Edits to a minibinder against a bacterial DUF4276 family protein

The target was a bacterial protein of the DUF4276 family, or possibly one domain of it. Its site comprised a β-strand, the surrounding helices and adjoining loops. All structures and outcomes described here were computed, by predicting each complex and evaluating its interface, and none was measured.

Target sequence: MAQRTGGLSDEFQCSIACGLRGTDKGGGNVNIERLAIHLANEYPNHDFVTTLVDLYGFSDREGRSRTELEEAIREAVLSRRRDIQTDRVIPYVQQYEFEALLFSDIQGFQWVVDGWSTGAERQLQSIVDNYSDPEQINDNPTTAPSKRLEAIFRGYYRKTEHGPIIAEEIGLAVIRSQCPGFDGWITKLEGLNRPR

Starting binder, 79 residues: RRFRRNFRAAFSVRVYDFDDDDYYYFDGNLDFDDDDDDFAAFYALLLLLDQAFGDAPKTKKVALVFITPKKPFPITIPI

In silico complex, binder last:
Amino acid sequence: MAQRTGGLSDEFQCSIACGLRGTDKGGGNVNIERLAIHLANEYPNHDFVTTLVDLYGFSDREGRSRTELEEAIREAVLSRRRDIQTDRVIPYVQQYEFEALLFSDIQGFQWVVDGWSTGAERQLQSIVDNYSDPEQINDNPTTAPSKRLEAIFRGYYRKTEHGPIIAEEIGLAVIRSQCPGFDGWITKLEGLNRPR
Amino acid sequence: RRFRRNFRAAFSVRVYDFDDDDYYYFDGNLDFDDDDDDFAAFYALLLLLDQAFGDAPKTKKVALVFITPKKPFPITIPI
Repeated sequence: MAQRTGGLSDEFQCSIACGLRGTDKGGGNVNIERLAIHLANEYPNHDFVTTLVDLYGFSDREGRSRTELEEAIREAVLSRRRDIQTDRVIPYVQQYEFEALLFSDIQGFQWVVDGWSTGAERQLQSIVDNYSDPEQINDNPTTAPSKRLEAIFRGYYRKTEHGPIIAEEIGLAVIRSQCPGFDGWITKLEGLNRPR
Repeated sequence: RRFRRNFRAAFSVRVYDFDDDDYYYFDGNLDFDDDDDDFAAFYALLLLLDQAFGDAPKTKKVALVFITPKKPFPITIPI
């Protein structure tokens, strides 16, 4: 029966783990070991495990680059379960706030109806013009994408109301065309879904 | 203000609390009352993944571990 439903019976499934409850300034933050434990626990019940984790959420990042951290995560998972096939563990570390992806097409911010203006459009375009791609928009407290949107829209931008709608409006193809890290991650996932 | 979306991909969504070593299940229709709510970012991610994988025949089961250092997701509790 599974194949008669358009191949949906053994579908791509996503199990999400978030280190949310009980978080304080350091107690709830993820570290490489905690993430590796969780990935190793998920591994036996899945064909592949992947992540989307914030680079700056790690208490033990220790100055590592995104790719160095991804490799450290993979190594930690292997050290906990030596039977793991390393190509089935795909750690992806996000080097940017989610809102960076929305800069792939600033026209999506027209959904912020009460805050959209020629002035807002010019400020958004100015930000885009200063970076080679949206993922390069800085993540420090004064230049983070969310902070810039707060300043530009003066409180009219609300992540929960607008973020998902704008992302859907911009669409996957446009975001992938503008965001090399995100595109690379999706490409890896697409490779997993193909027959060998 | 609630977002309702029927995904074509079969997502099974759990939230793992590292401090409690336990899972909380969401129905995907949580209220978004906080601008810093990381669930909005996650929900947007699911919309984009649905665009990528919702139409393709699927033979693989993939676990996505989404972790953010930001505030906890809202927990819907009967009032």

Throughout, edited residues belong to the binder, and the residues they touch belong to the target. Each step was made on the best design so far and compared with it.

The first step was p.Phe32Tyr/p.Asp35Glu/p.Tyr43Ile. Phe32 had no stable contact, Asp35 grazed Arg158 and Thr160, and helical Tyr43 rested on Pro164. The variant was about as likely to bind, by the model, and was not kept. In a shifted pose, Tyr32 hydrogen-bonded to the Thr160 backbone and met Pro164, Glu35 grazed Thr160, and Ile43 still reached Pro164. Lost packing on the target's Cys14, Leu20 and His38 may have offset the gains.

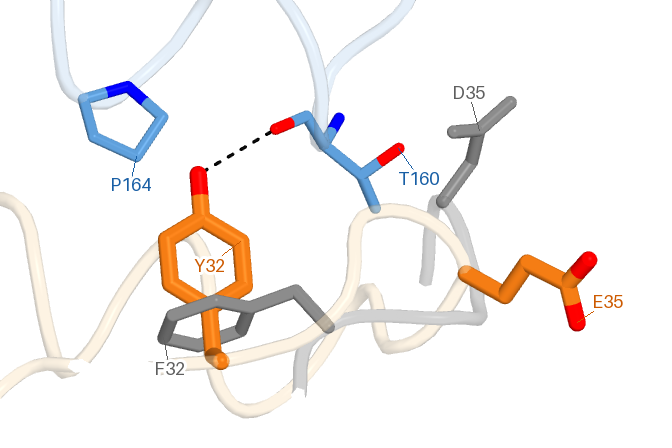
Binder edits p.Phe32Tyr/p.Asp35Glu near target Thr160 and Pro164, with old side chains gray, new ones orange and target residues blue. Each close-up shows one of several predicted models, with close polar atoms joined by dashes; the text follows the consensus of the predictions, so the two can differ.

Next came p.Gln51Glu/p.Lys58Glu/p.Phe73Leu. Gln51 lay against Leu172 and hydrogen-bonded to its backbone, Lys58 brushed Asp10 and Glu11, and Phe73 brushed Cys18 and Leu20. This design was a poorer predicted binder and was dropped. It could not be placed reliably on the target, so contacts offered no explanation, although putting a negative charge near two acidic residues at position 58 could have been unfavorable.

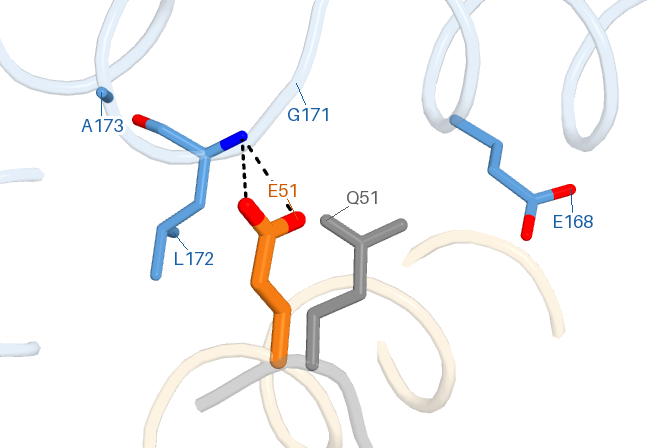
Binder edit p.Gln51Glu with target Glu168 and Leu172.

The single edit p.Asp33Leu replaced a loop residue that only skimmed Thr160. Predicted binding was essentially unchanged, and Asp33 stayed. Leu33 merely skimmed Leu20, suggesting that it found too little nonpolar surface to bury.

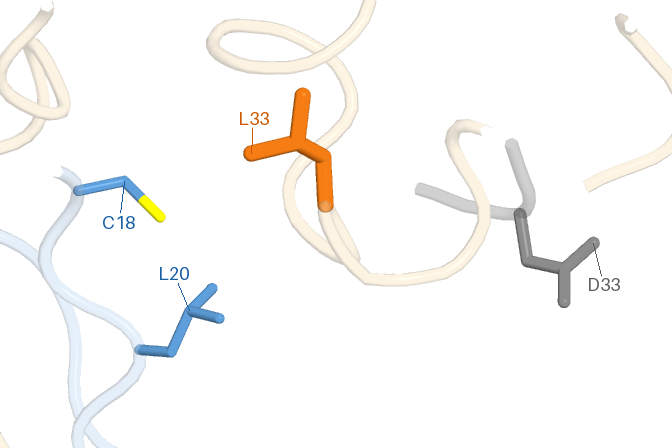
Binder edit p.Asp33Leu with target Cys18 and Leu20.

In p.Arg1Leu/p.Val15Met/p.Thr68Tyr, the original Arg1 was marginally in contact with Thr160 and Glu161, Val15 sat on Cys18, and Thr68 just reached Gly19 and Leu20. The result was level by the score and was set aside. Leu1 lay against Glu161, Met15 spanned Cys18 and Leu20, and Tyr68 paired its backbone with Gly19. Binder Ile67 and Pro72 lost their packing, however, so contacts may simply have been exchanged.

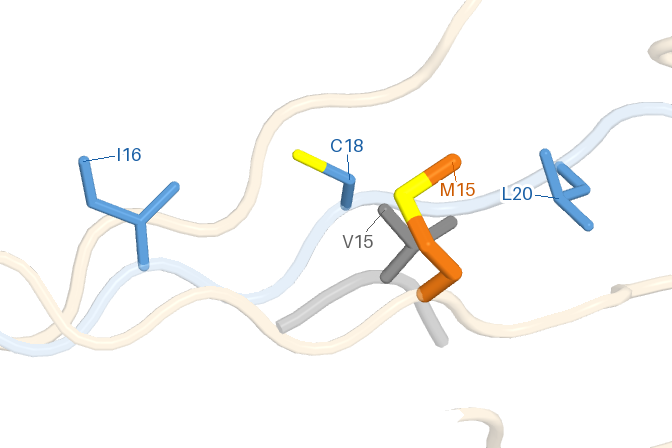
Binder edit p.Val15Met with target Ile16, Cys18 and Leu20.

The edit p.Ala63Phe fell in the binder's third strand, where alanine touched His46 and Val49 and formed backbone hydrogen bonds with Phe48 and Thr50. The variant was predicted to bind better and became the best design so far. Phe63 preserved those contacts and also reached Ser15, Leu39 and Glu42. The ring probably filled space between the target's strand and helix that a methyl group had left empty, without disturbing the strand pairing.

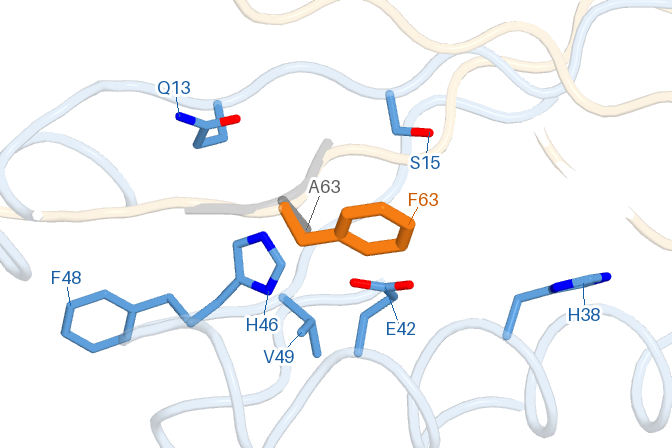
Binder edit p.Ala63Phe among target Ser15, Glu42, His46 and Val49.

With Phe63 in place, p.Phe32Tyr was tested alone, at a loop position still lacking a stable partner. It made no appreciable difference to predicted binding and was not retained. Tyr32 also had no lasting contact, so its earlier hydrogen bond appeared to depend on the pose.

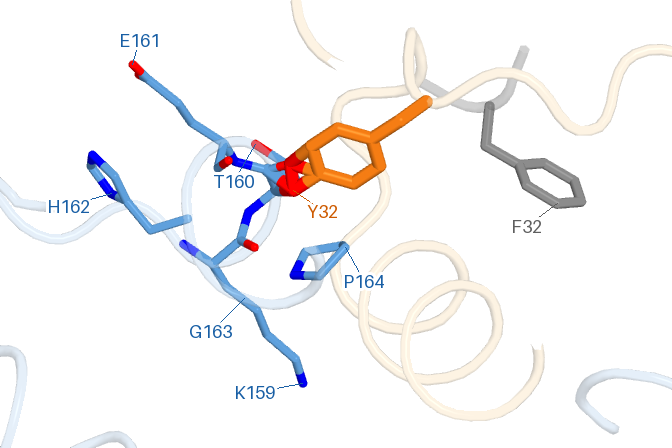
Binder edit p.Phe32Tyr with target Thr160 and Pro164.

The following step was p.Ala40Gly/p.Pro57Met/p.Lys70Leu. Helical Ala40 nestled against Lys159, Thr160 and Pro164, Pro57 had no consistent contact, and Lys70 lay near the like-charged Lys159. The variant was inferior by the score and was discarded. Gly40 only grazed its former partners, and neither Met57 nor Leu70 engaged the target. Losing the methyl group, together with glycine's tendency to loosen helices, may have outweighed any relief of repulsion, though the edits were not separated.

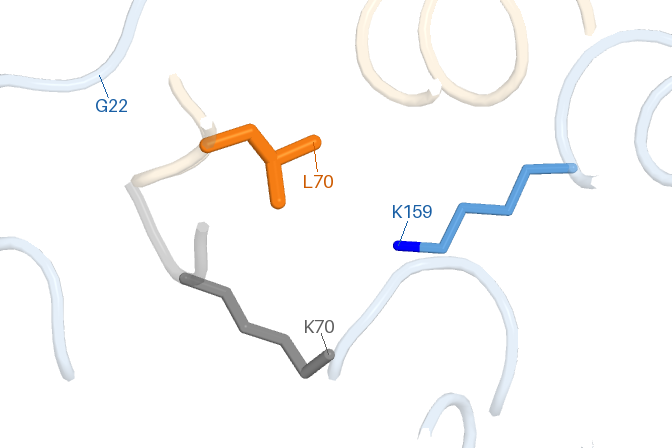
Binder edit p.Lys70Leu with target Gly22 and Lys159.

Then p.Asp31Glu/p.Ile67Val/p.Pro74Phe was applied. Asp31 and Pro74 had no regular partners, while Ile67 touched Val30 and Val53 and paired its backbone with Leu52 and Asp54. A better predicted binder resulted, and all three edits were carried forward. The pose moved: Glu31 remained free, Val67 held Leu52 and Val53, Phe74 settled on His38, and binder Thr76 gained packing and a hydrogen bond with His46. Engagement of the binder's fourth strand was a plausible cause, since phenylalanine offers a broad ring and suits strands better than proline, but no edit could be credited alone.

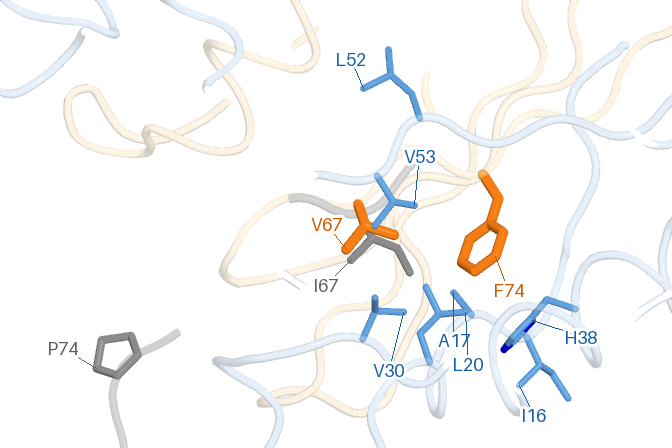
Binder edits p.Ile67Val/p.Pro74Phe with target Val30, His38, Leu52 and Val53.

The next combination was p.Asp22Gln/p.Phe26Tyr/p.Gln51Glu/p.Lys61Leu. Asp22 had no stable contact, Phe26 rested on Phe12, Gln51 held Leu172, and Lys61 hydrogen-bonded to the backbones of Asn45, Asp47 and Phe48. By the model, this variant was more likely to bind, and it became the best design so far. In an altered pose, Gln22 stayed free, Tyr26 brushed Met1, and Glu51 kept both interactions with Leu172. Leu61 retained the bonds to Asp47 and Phe48 and leaned on His46, a nonpolar contact that may have helped. Glu51 was tolerated here, suggesting that the earlier setback involved its companion edits or its background.

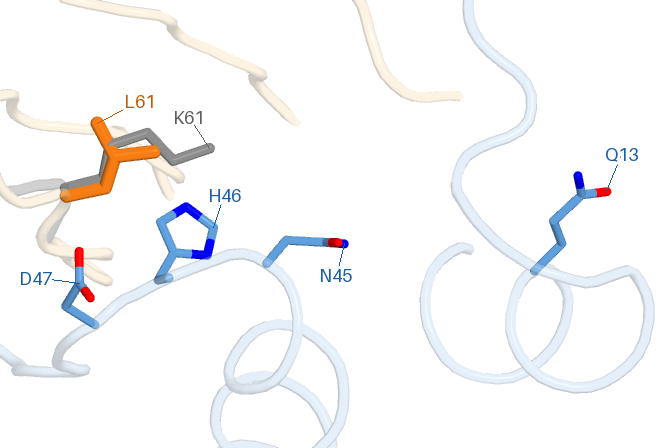
Binder edit p.Lys61Leu with target Asn45, His46 and Asp47.

In p.Asp21Gly/p.Phe32Tyr/p.Lys60Ile, the replaced Asp21 had grazed Ala17, Phe32 had been unengaged, and Lys60 had lain along Asp47 and Phe48. Predicted binding was about the same, so the edits were left behind. The pose shifted, Gly21 made no contact, Tyr32 again bonded to the Thr160 backbone, and Ile60 added Leu192 and Asn193. Binder Phe3 and Ile79 meanwhile left Pro164 and Asn193, respectively, perhaps cancelling these additions.

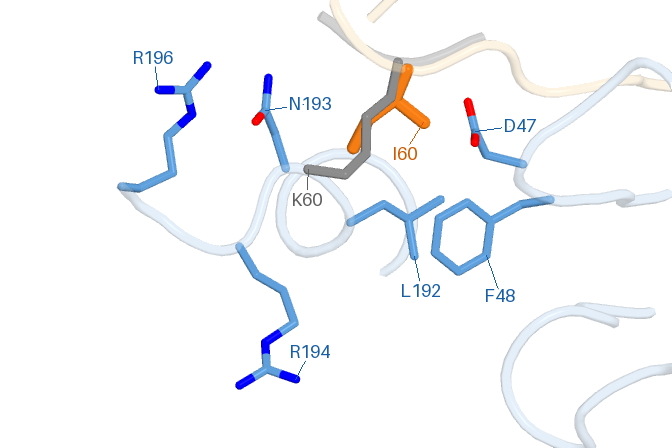
Binder edit p.Lys60Ile with target Asp47, Phe48, Leu192 and Asn193.

Another step made p.Tyr23Thr/p.Ala44Met/p.Ile79Thr. Tyr23 packed against Ile16 and hydrogen-bonded to its backbone and to His38, Ala44 sat against Phe98 and Pro164, and Ile79 covered Leu192 and Asn193. The design was predicted to bind worse and was rejected. Thr23 lost the tyrosine's contacts, and Thr79 exchanged packing for hydrogen bonds to Asn193. Met44 additionally reached Leu102, Lys159, Gly163 and Ala167, but the pose changed, and binder Phe3 and Ala40 came off Pro164. The longer side chain may have displaced the helix, although losing Tyr23 could equally have mattered.

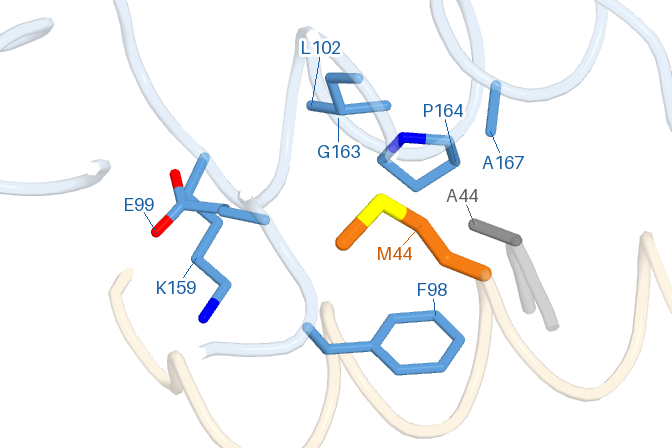
Binder edit p.Ala44Met among target Phe98, Leu102, Pro164 and Ala167.

The set p.Glu51Pro/p.Ala56Ser/p.Phe74Trp altered the residue holding Leu172, a loop alanine just reaching Asn193, and the ring lying on Leu20 and His38. It gave a much poorer predicted binder and was not adopted. In a displaced pose, Pro51 and Ser56 had no stable contacts, Trp74 kept only His38, and binder Leu49 lost Trp185. Proline lacks a backbone amide hydrogen and may have distorted the helix as well as giving up Leu172.

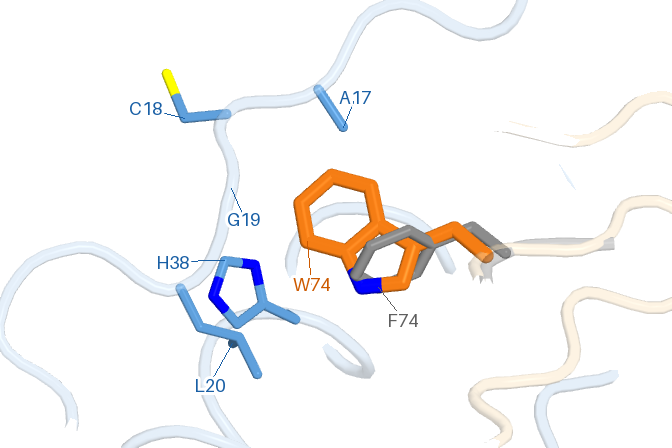
Binder edit p.Phe74Trp with target Leu20 and His38.

Next was p.Arg4Trp/p.Gln22Phe/p.Tyr26Phe/p.Ala44Lys. Arg4 formed a salt bridge with Glu168, Gln22 was free, Tyr26 brushed Met1, and Ala44 faced Phe98 and Pro164. The variant was far less likely to bind, by the model, and was dropped. No dependable pose emerged, leaving the cause uncertain. Removing the salt bridge and forcing a long, charged side chain against nonpolar rings were both plausible contributors.

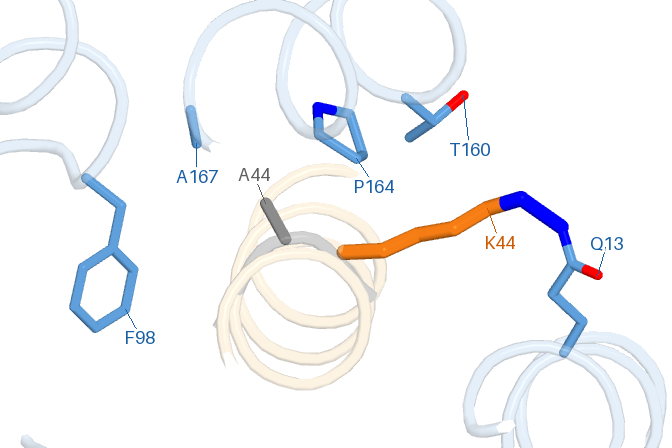
Binder edit p.Ala44Lys with target Phe98, Pro164 and Ala167.

In p.Phe3Ile/p.Asp27Asn/p.Leu45Ala/p.Glu51Arg, the outgoing Phe3 covered Pro164 and Ile165, Asp27 met Met1, Leu45 met Phe98, and Glu51 held Leu172. By the score this design was greatly inferior, and it was discarded. The pose shifted, Ile3 only grazed Thr160, Asn27 only grazed Leu8, and Ala45 still touched Phe98. Arg51 gained a salt bridge with Glu168 and stayed against Leu172 but lost the backbone hydrogen bond. The new ion pair apparently could not compensate for the reduced nonpolar bulk and other changes.

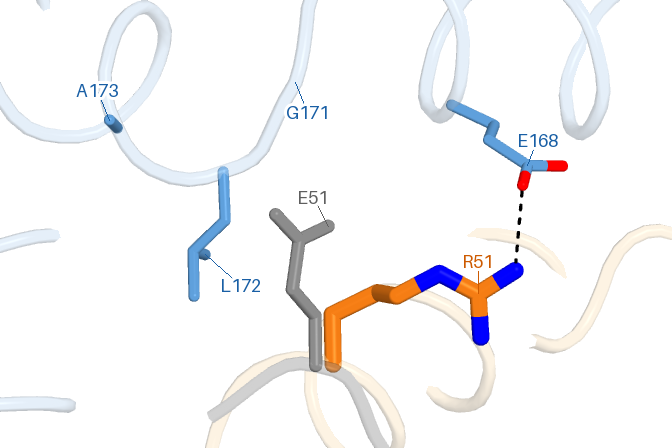
Binder edit p.Glu51Arg with target Glu168 and Leu172.

The step p.Arg1Ser/p.Tyr16Phe/p.Pro69Ser changed an unengaged Arg1, a Tyr16 that lay on Ala17 and hydrogen-bonded to its backbone, and a Pro69 that skimmed Gly28. Predicted binding was worse, and the edits were not kept. Neither serine made a lasting contact, and Phe16 rested on His38 instead of Ala17. Loss of the tyrosine hydroxyl was a likely factor, though greater loop flexibility without Pro69 could also have contributed.

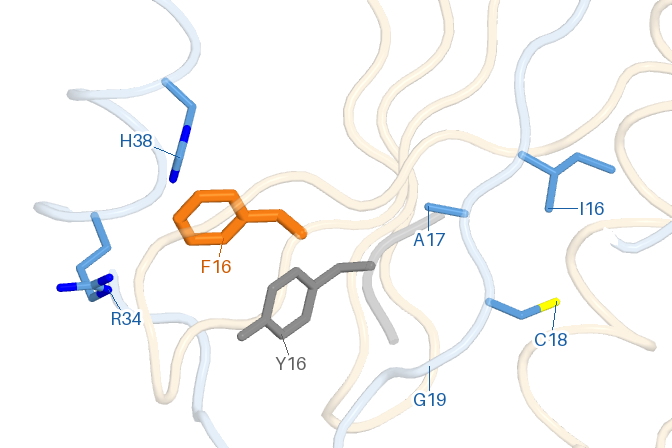
Binder edit p.Tyr16Phe with target Ala17 and His38.

The best design overall carried p.Asp22Gln/p.Phe26Tyr/p.Asp31Glu/p.Gln51Glu/p.Lys61Leu/p.Ala63Phe/p.Ile67Val/p.Pro74Phe. It was predicted to bind far better than the starting design, with a confidently modelled interface.

Final binder: RRFRRNFRAAFSVRVYDFDDDQYYYYDGNLEFDDDDDDFAAFYALLLLLDEAFGDAPKTKLVFLVFVTPKKPFFITIPI

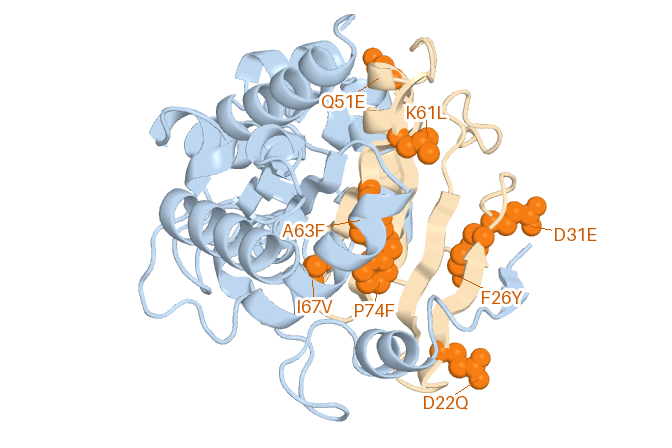
The whole final complex, with the target pale blue, the binder pale orange and side chains that differ from the start as orange spheres.

The predictions favored a binder whose residues 61 to 67 formed a nonpolar strand paired with target Asp47 to Leu52. The clearest preference was for phenylalanine over alanine at binder position 63, against target Leu39, Glu42, His46 and Val49. Binder Leu61 on target His46 and binder Phe74 on target Leu20 and His38 were favored only within combinations. The binder helix supplied the other main surface, with small alanines at 40 and 44 against target Pro164, leucines at 45, 48 and 49 against target Phe98, Leu172 and Trp185, and glutamine or glutamate at 51 beside target Leu172.

On the less certain evidence of grouped edits, the predictions also favored keeping the binder's Phe3 ring, Arg4 salt bridge, and Tyr16 and Tyr23 hydroxyls. They argued against glycine at binder position 40, long side chains at 44, alanine at 45, and proline or arginine at 51, while the substitutions tried at loop positions 32 and 33 offered no predicted gain.